# Nanobody substitutions against a papain-like peptidase domain

The target was a peptidase C1A papain C-terminal domain-containing protein from Chelicerata, possibly just one domain of it: MWRGRVPANEDDIIQEIYANGPVQALILVKEDFFLYRSGVYKIMRISETLPSEFRRSGWHSVSILGWGVDRSQYRPIKNWLCANSWGHGWGENGYFRIVRGEDESQIESFVLAVWG

The starting binder was a 114-residue nanobody: DVQLQESGGGLVQAGGSLRLSCAASGSTSKLIERGWWRQAPGKEREFVARILAGVLIELADSVKGRFTISIDSAENTLALQMNRLKPEDTAVYYCFAESLGEYWGQGTQVTVSS

Folding the sequences together gives this model.
């Protein structure tokens, strides 16, 4: 299986998925991600008065399956559609959507193409 | 490069059912979204249902519990099963698909009489 790093930008990731299918991404997961249920995830900013040692994080591998737009009443939200590995009871039937174009949770920084 | 053709529209009494089909041809393996939108007279086109990346189904709140969306991958056909139809469901229904660009069918009329 050949693996190559996709350039860390939205458009190159889209082109890779379009041409060759899903990619793997390493994301920096914070504690609020475990509570994700639905919609387009973006990390909740914790008050600057909280010490950083109370905000745990870790690297986690996910698949980016595609991209889309979640259309709200006045503010459409660009997103990635991703597969997680925490079972069908987590998130949207085991999937999640996350903000696209802002390097949210570093999802656009460490992307690997995987070919069969 | 993708062509979409709807079928199955028509006139039905309130409470009845219709099944819409959308045949797709062309470069369909690259689609990231397939779905249905509708437009009632004098209103903007509105979302009805979609399948994202072949795995995640999303339905508009107004049709949850009444409509079901599916894909027959062997025949490359997107279906919308519409049950317990209401006069408010009267609209032109458009098949939709997306990859790098958007693709739309020509629409099929659904009319629900009271």
């Amino acid at each position: 299986m050949w693996r190559g790093r996709v350039p860390a930008n939205e458009d190159d990731i889209i082109q890779e998925i379009y041409a060759n299918g899903p990619v793997q991404a390493l994301i920096l997961v914070k504690e609020d991600f475990f509570l994700y249920r639905s919609g387009v995830y973006k990390i909740m900013r914790i008050s600057e008065t909280l010490p950083s040692e109370f905000r745990r994080s870790g690297w986690h591998s996910v698949s980016i399956l595609g991209w889309g737009v979640d259309r709200s009443q006045y503010r459409p939200i660009k997103n990635w559609l991703c597969a997680n590995s925490w079972g069908h009871g987590w998130g949207e039937n085991g999937y999640f959507r996350i903000v696209r174009g802002e390097d949210e949770s570093q999802i656009e920084s460490f992307v690997l193409a995987v070919w069969g | 490069d993708v062509q979409l053709q709807e079928s199955g529209g028509g006139l039905v009494q309130a409470g009845g059912s219709l099944r819409l089909s959308c045949a797709a041809s062309g470069s369909t393996s690259k689609l990231i979204e397939r779905g249905w939108w509708r437009q009632a007279p004098g209103k903007e086109r509105e979302f009805v249902a979609r399948i994202l990346a072949g795995v995640l189904i999303e339905l508009a709140d107004s049709v949850k519990g009444r409509f079901t969306i599916s894909i027959d991958s062997a025949e490359n056909t997107l279906a919308l099963q519409m049950n317990r139809l209401k006069p408010e469901d009267t609209a032109v229904y458009y098949c939709f698909a997306e990859s790098l660009g958007e693709y739309w069918g020509q629409g099929t009329q659904v009319t629900v009489s009271s």

The site comprised a target helix carrying Q15, Y18 and A19, strands carrying L65 to D70, L81 and Y95 to R97, and the loop residue E92. All structures and binding outcomes here were computed, and none came from an assay.

Each variant was compared with the parent sequence, meaning the best design up to that point. Substituted positions always belong to the binder, numbered sequentially rather than by an antibody scheme.

## R to N at position 50, S to R at position 99

The binder's R50, in CDR2, hydrogen-bonded to the backbone of target V69, close to the like-charged target R97. Its S99, in CDR3, rested against target Y18. Together, the substitutions were predicted to be strongly deleterious. No reliable pose emerged; lost reach at 50 or crowding at 99 could have been responsible.

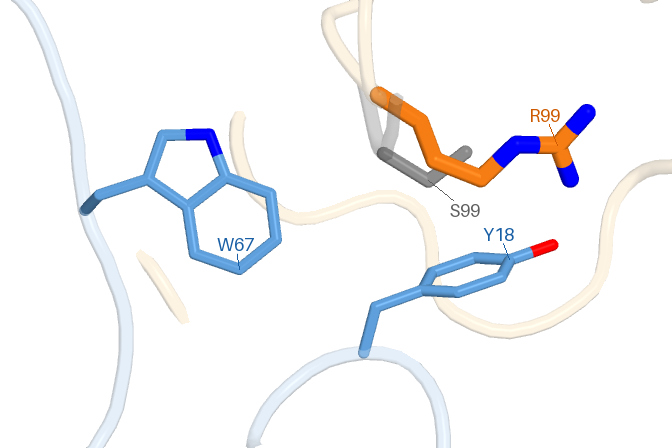
S to R at binder position 99 near target Y18 and W67, with the old side chain gray, the new one orange and target residues blue. Each close-up shows one of several predicted models, with close polar atoms joined by dashes; the text counts only contacts that most of the models share.

## V to T at position 55, S to A at position 99

V55, in CDR2, lay against target Y95, and S99 against target Y18. This variant was much less likely to bind, by the model, which could not place it with confidence. Adding a hydroxyl at one hydrophobic contact and removing one elsewhere were both possible causes.

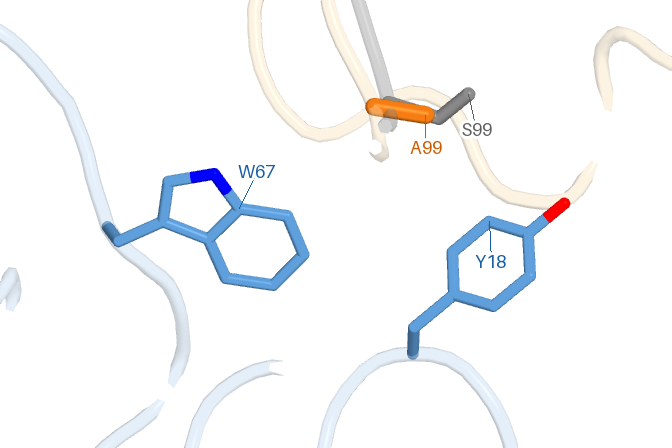
S to A at binder position 99, with target Y18 and W67.

## L to F at position 56, S to T at position 99

L56, in CDR2, touched target L81 and E92, while S99 touched target Y18. The pair was predicted to diminish binding. Yet F56 added target R97 to its contacts, T99 stayed on Y18, binder W37 met target R71, and binder L52 met target W67 and G68. These gains did not explain the decline.

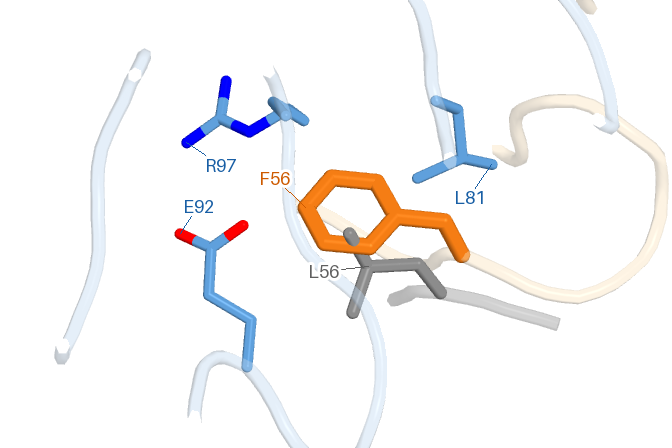
L to F at binder position 56, with target L81, E92 and R97.

## L to V at position 52

L52, in CDR2, only grazed target L81 and R97. Even so, this lone substitution was predicted to diminish binding sharply, leaving no dependable pose. Such light contacts hardly accounted for that. Valine branches nearer the backbone and may have disturbed the loop's shape.

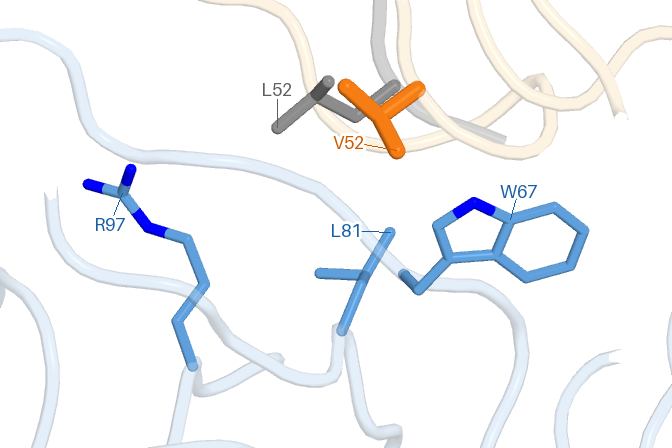
L to V at binder position 52, with target W67, L81 and R97.

## K to G at position 30, S to G at position 99

K30, in CDR1, hydrogen-bonded to the backbone of target Y18 and A19 and, like S99, leaned on Y18. The model rated the double glycine far less likely to bind and found no convincing pose. Removing both side chains plausibly weakened the hold on the helix and loosened the loops.

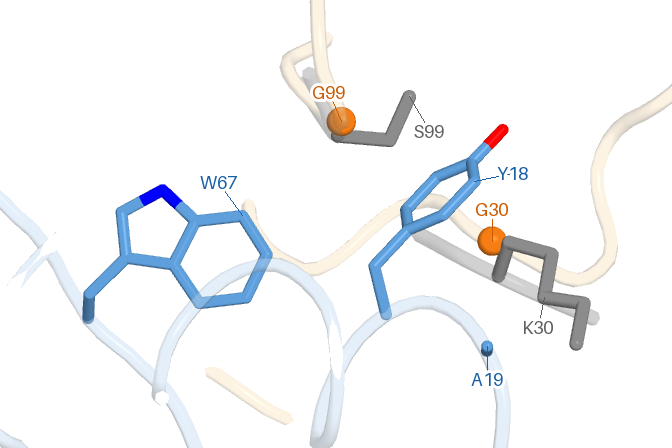
K to G at binder position 30 and S to G at 99, with target Y18, A19 and W67.

## S to H at position 99

Only the serine beside target Y18 changed here. The substitution was predicted to be highly deleterious, and the binder's placement became uncertain. An imidazole ring may have been too bulky, although size could not explain the earlier alanine and glycine variants, each of which carried a second substitution.

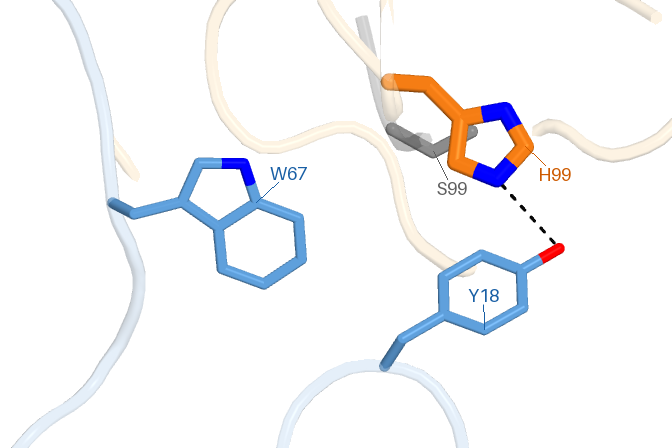
S to H at binder position 99, with target Y18 and W67.

## L to A at position 52, E to D at position 58

L52 brushed target L81 and R97, and E58, also in CDR2, formed a salt bridge with that arginine. By the model, this variant was less likely to bind. D58 kept the bridge, A52 just reached L81, and binder W37 and A53 gained target R71 and L81, respectively. Trimming the leucine may have cost some support, but it was not tested separately.

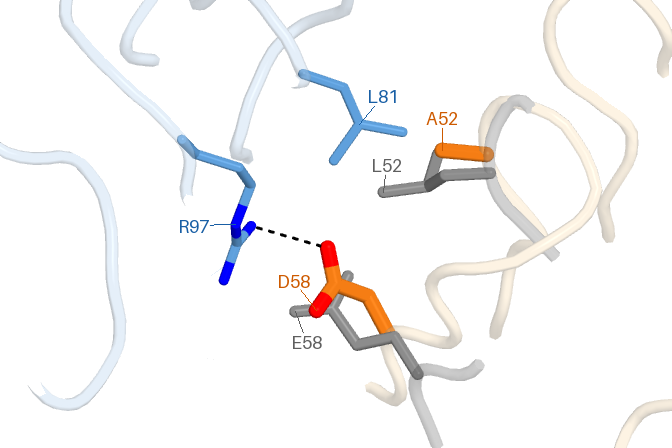
L to A at binder position 52 and E to D at 58, with target L81 and R97.

## V to I at position 55, E to Y at position 58

V55 contacted target Y95, and E58 paired with target R97. A large drop in binding was predicted, with no trustworthy pose. Tyrosine could not replace the negative charge facing R97, a plausible cause, though the larger isoleucine might also have contributed.

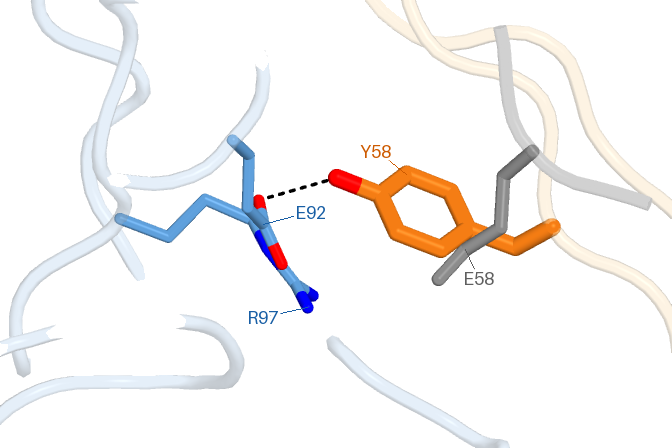
E to Y at binder position 58, with target E92 and R97.

## E to R at position 98

E98, in CDR3, had no consistent contact with the target. Reversing its charge was predicted to boost binding. R98 hydrogen-bonded to the backbone of target W67, while binder R50 lost its bond to target V69. Arginine's long, donor-rich side chain probably reached a carbonyl that glutamate could not bond to. This variant became the parent sequence.

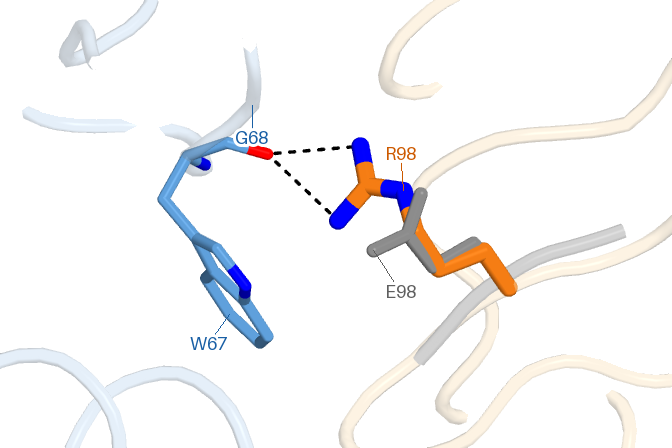
E to R at binder position 98, with target W67 and G68.

## K to I at position 30, S to I at position 99

K30 bonded to the backbone of target Y18 and A19, and S99 adjoined Y18. The two isoleucines were predicted to be severely deleterious, and no pose was well supported. Their side chains could not donate hydrogen bonds, so added hydrophobicity may have been a poor trade at the helix end.

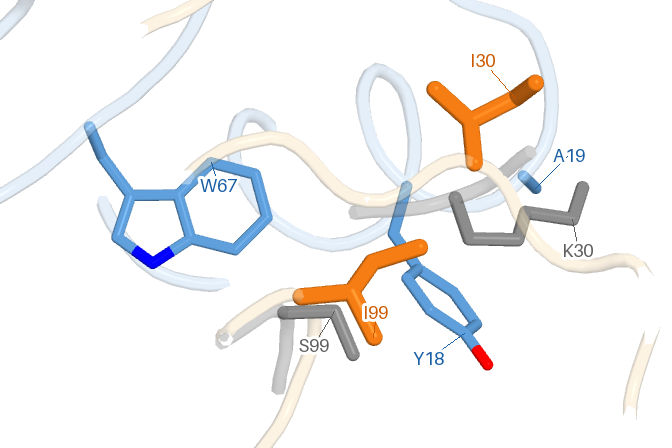
K to I at binder position 30 and S to I at 99, laid onto the parent's pose, with target Y18, A19 and W67.

## L to G at position 52, L to G at position 100

L52 skimmed target L81 and R97, while L100, in CDR3, nestled against target Y18 and W67. Binding became far less likely, by the model, and the pose was unresolved. Two glycines presumably sacrificed both hydrophobic surface and loop rigidity.

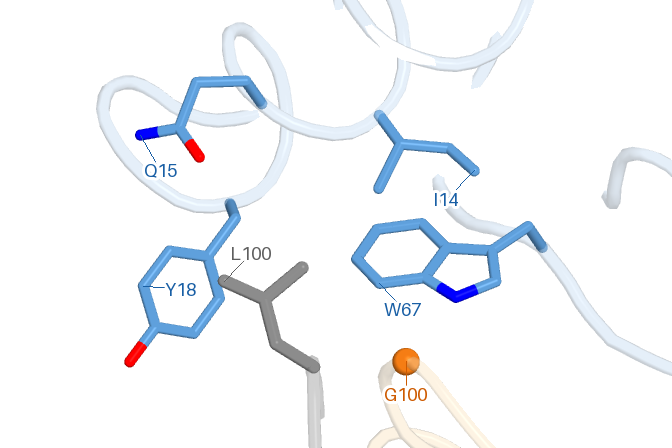
L to G at binder position 100, with target I14, Q15, Y18 and W67.

## R to I at position 50, V to Y at position 55

R50 now just sat near the like-charged target R97, and V55 still touched target Y95. These substitutions were predicted to diminish binding greatly. No credible pose remained, so any relief of repulsion was insufficient. Tyrosine may have crowded position 55, or arginine may have mattered beyond its contacts.

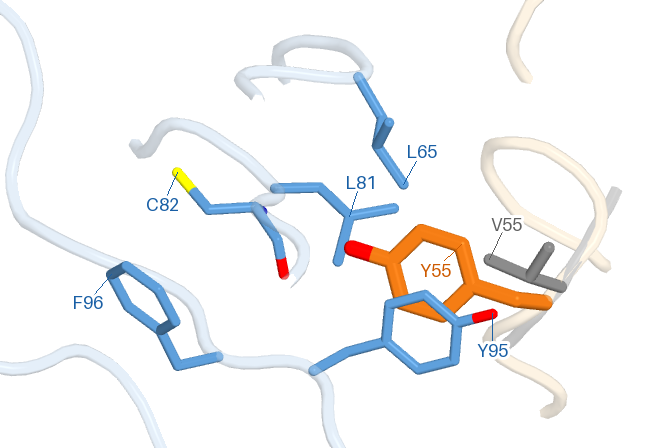
V to Y at binder position 55, laid onto the parent's pose, with target L65, L81 and Y95.

## L to F at position 56, E to D at position 58

In this parent sequence, L56 touched only target E92, and E58 bridged to target R97. The combination was predicted to be beneficial and was carried forward. F56 spread across target L81, E92, Y95, F96 and R97, and D58 preserved the bridge. Binder R50 regained its bond to target V69, while binder L52 and A53 settled on target L81 and L65, respectively.

The broad ring and shorter acid may have let CDR2 seat more closely. Both had appeared in losing variants, but with different partners and without binder R98, so neither could be credited alone.

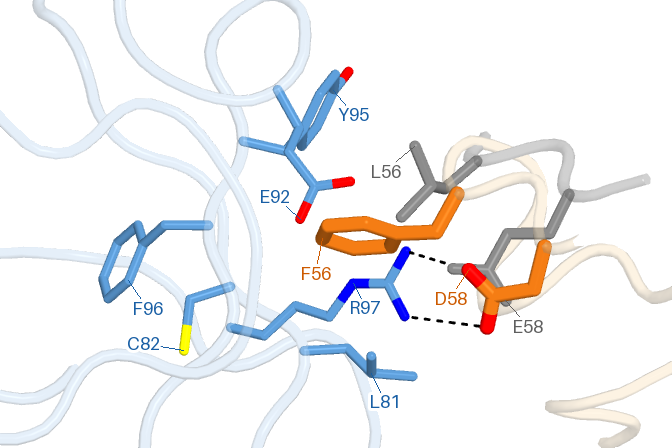
L to F at binder position 56 and E to D at 58, with target L81, E92, Y95, F96 and R97.

## D to G at position 58, L to I at position 100

D58 held the salt bridge to target R97, and L100 touched target Q15, Y18 and W67. The model judged this variant much less likely to bind. G58 made no lasting contact, I100 kept Y18 and W67 but not Q15, and binder R50 lost its bond to target V69. The missing bridge was a likely contributor, perhaps also because the acid had offset the two nearby arginines.

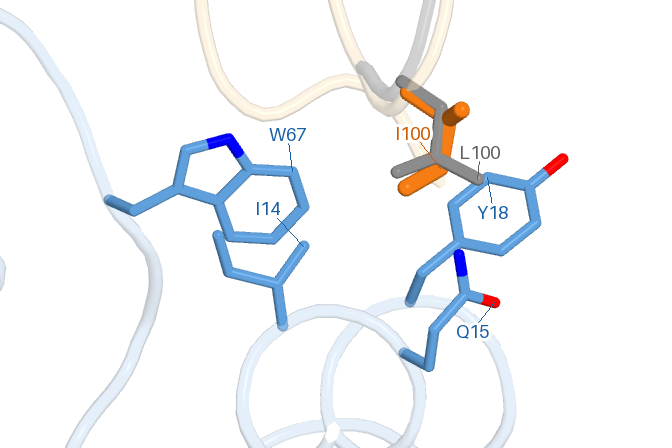
L to I at binder position 100, with target I14, Q15, Y18 and W67.

## I to Q at position 32, A to V at position 53

I32, in CDR1, lay on target G66 and W67, and A53, in CDR2, on target L65 and L81. The changes were predicted to boost binding, making this the new parent sequence. Q32 stayed against W67 and added a hydrogen bond to its backbone, while V53 kept both leucine contacts. An amide suited to the exposed strand, fuller hydrophobic packing, or both could have helped.

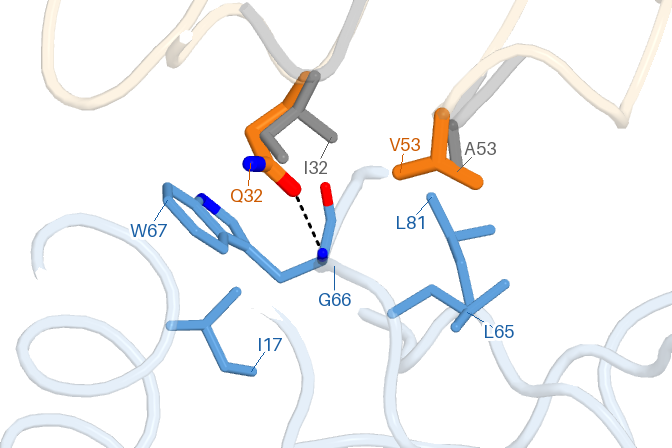
I to Q at binder position 32 and A to V at 53, with target L65, G66, W67 and L81.

## L to Y at position 52

L52 by now rested on target L81. Tyrosine there was predicted to be strongly deleterious, although it kept L81, touched target G68 and hydrogen-bonded to the backbone of target V69. Binder W37 also reached target R71, and binder R50 moved away from target R97. However, binder V53 lost target L81, binder F56 lost target F96, and binder D58 approached the like-charged target D70. The ring apparently shifted CDR2 at its neighbors' expense.

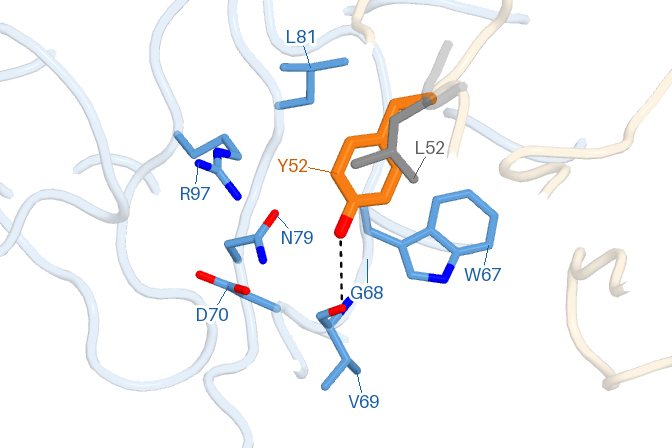
L to Y at binder position 52, with target G68, V69, D70 and L81.

## What the target wanted from a binder

The best design carried Q32, V53, F56, D58 and R98. It had a confidently modelled interface and was predicted to be far more likely to bind than the start: DVQLQESGGGLVQAGGSLRLSCAASGSTSKLQERGWWRQAPGKEREFVARILVGVFIDLADSVKGRFTISIDSAENTLALQMNRLKPEDTAVYYCFARSLGEYWGQGTQVTVSS

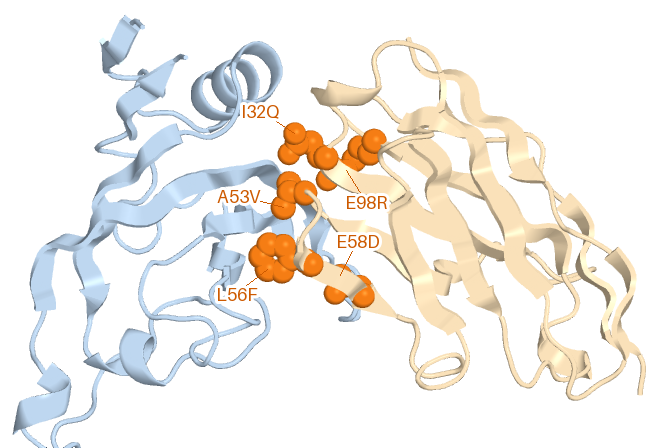
The whole final complex, with the target pale blue, the binder pale orange and side chains differing from the start as orange spheres.

The predictions favored long hydrogen-bond donors facing the target's backbone: binder K30 at Y18 and A19, Q32 and R98 at W67, and R50 at V69. Over the target's L65, L81 and Y95, they favored a hydrophobic CDR2 cluster of L52, V53, V55 and F56, with an acid at binder position 58 facing target R97. Against target Y18, the preferred binder residues were a small serine at 99 and leucine at 100, which also covered target W67. Several of these preferences rested only on paired substitutions.

The predictions argued against removing the acid at 58, using glycine at contact positions, and replacing binder L52 or S99, since every variant that did so fared worse. They also gave no reason to chase extra contacts that displaced neighboring ones.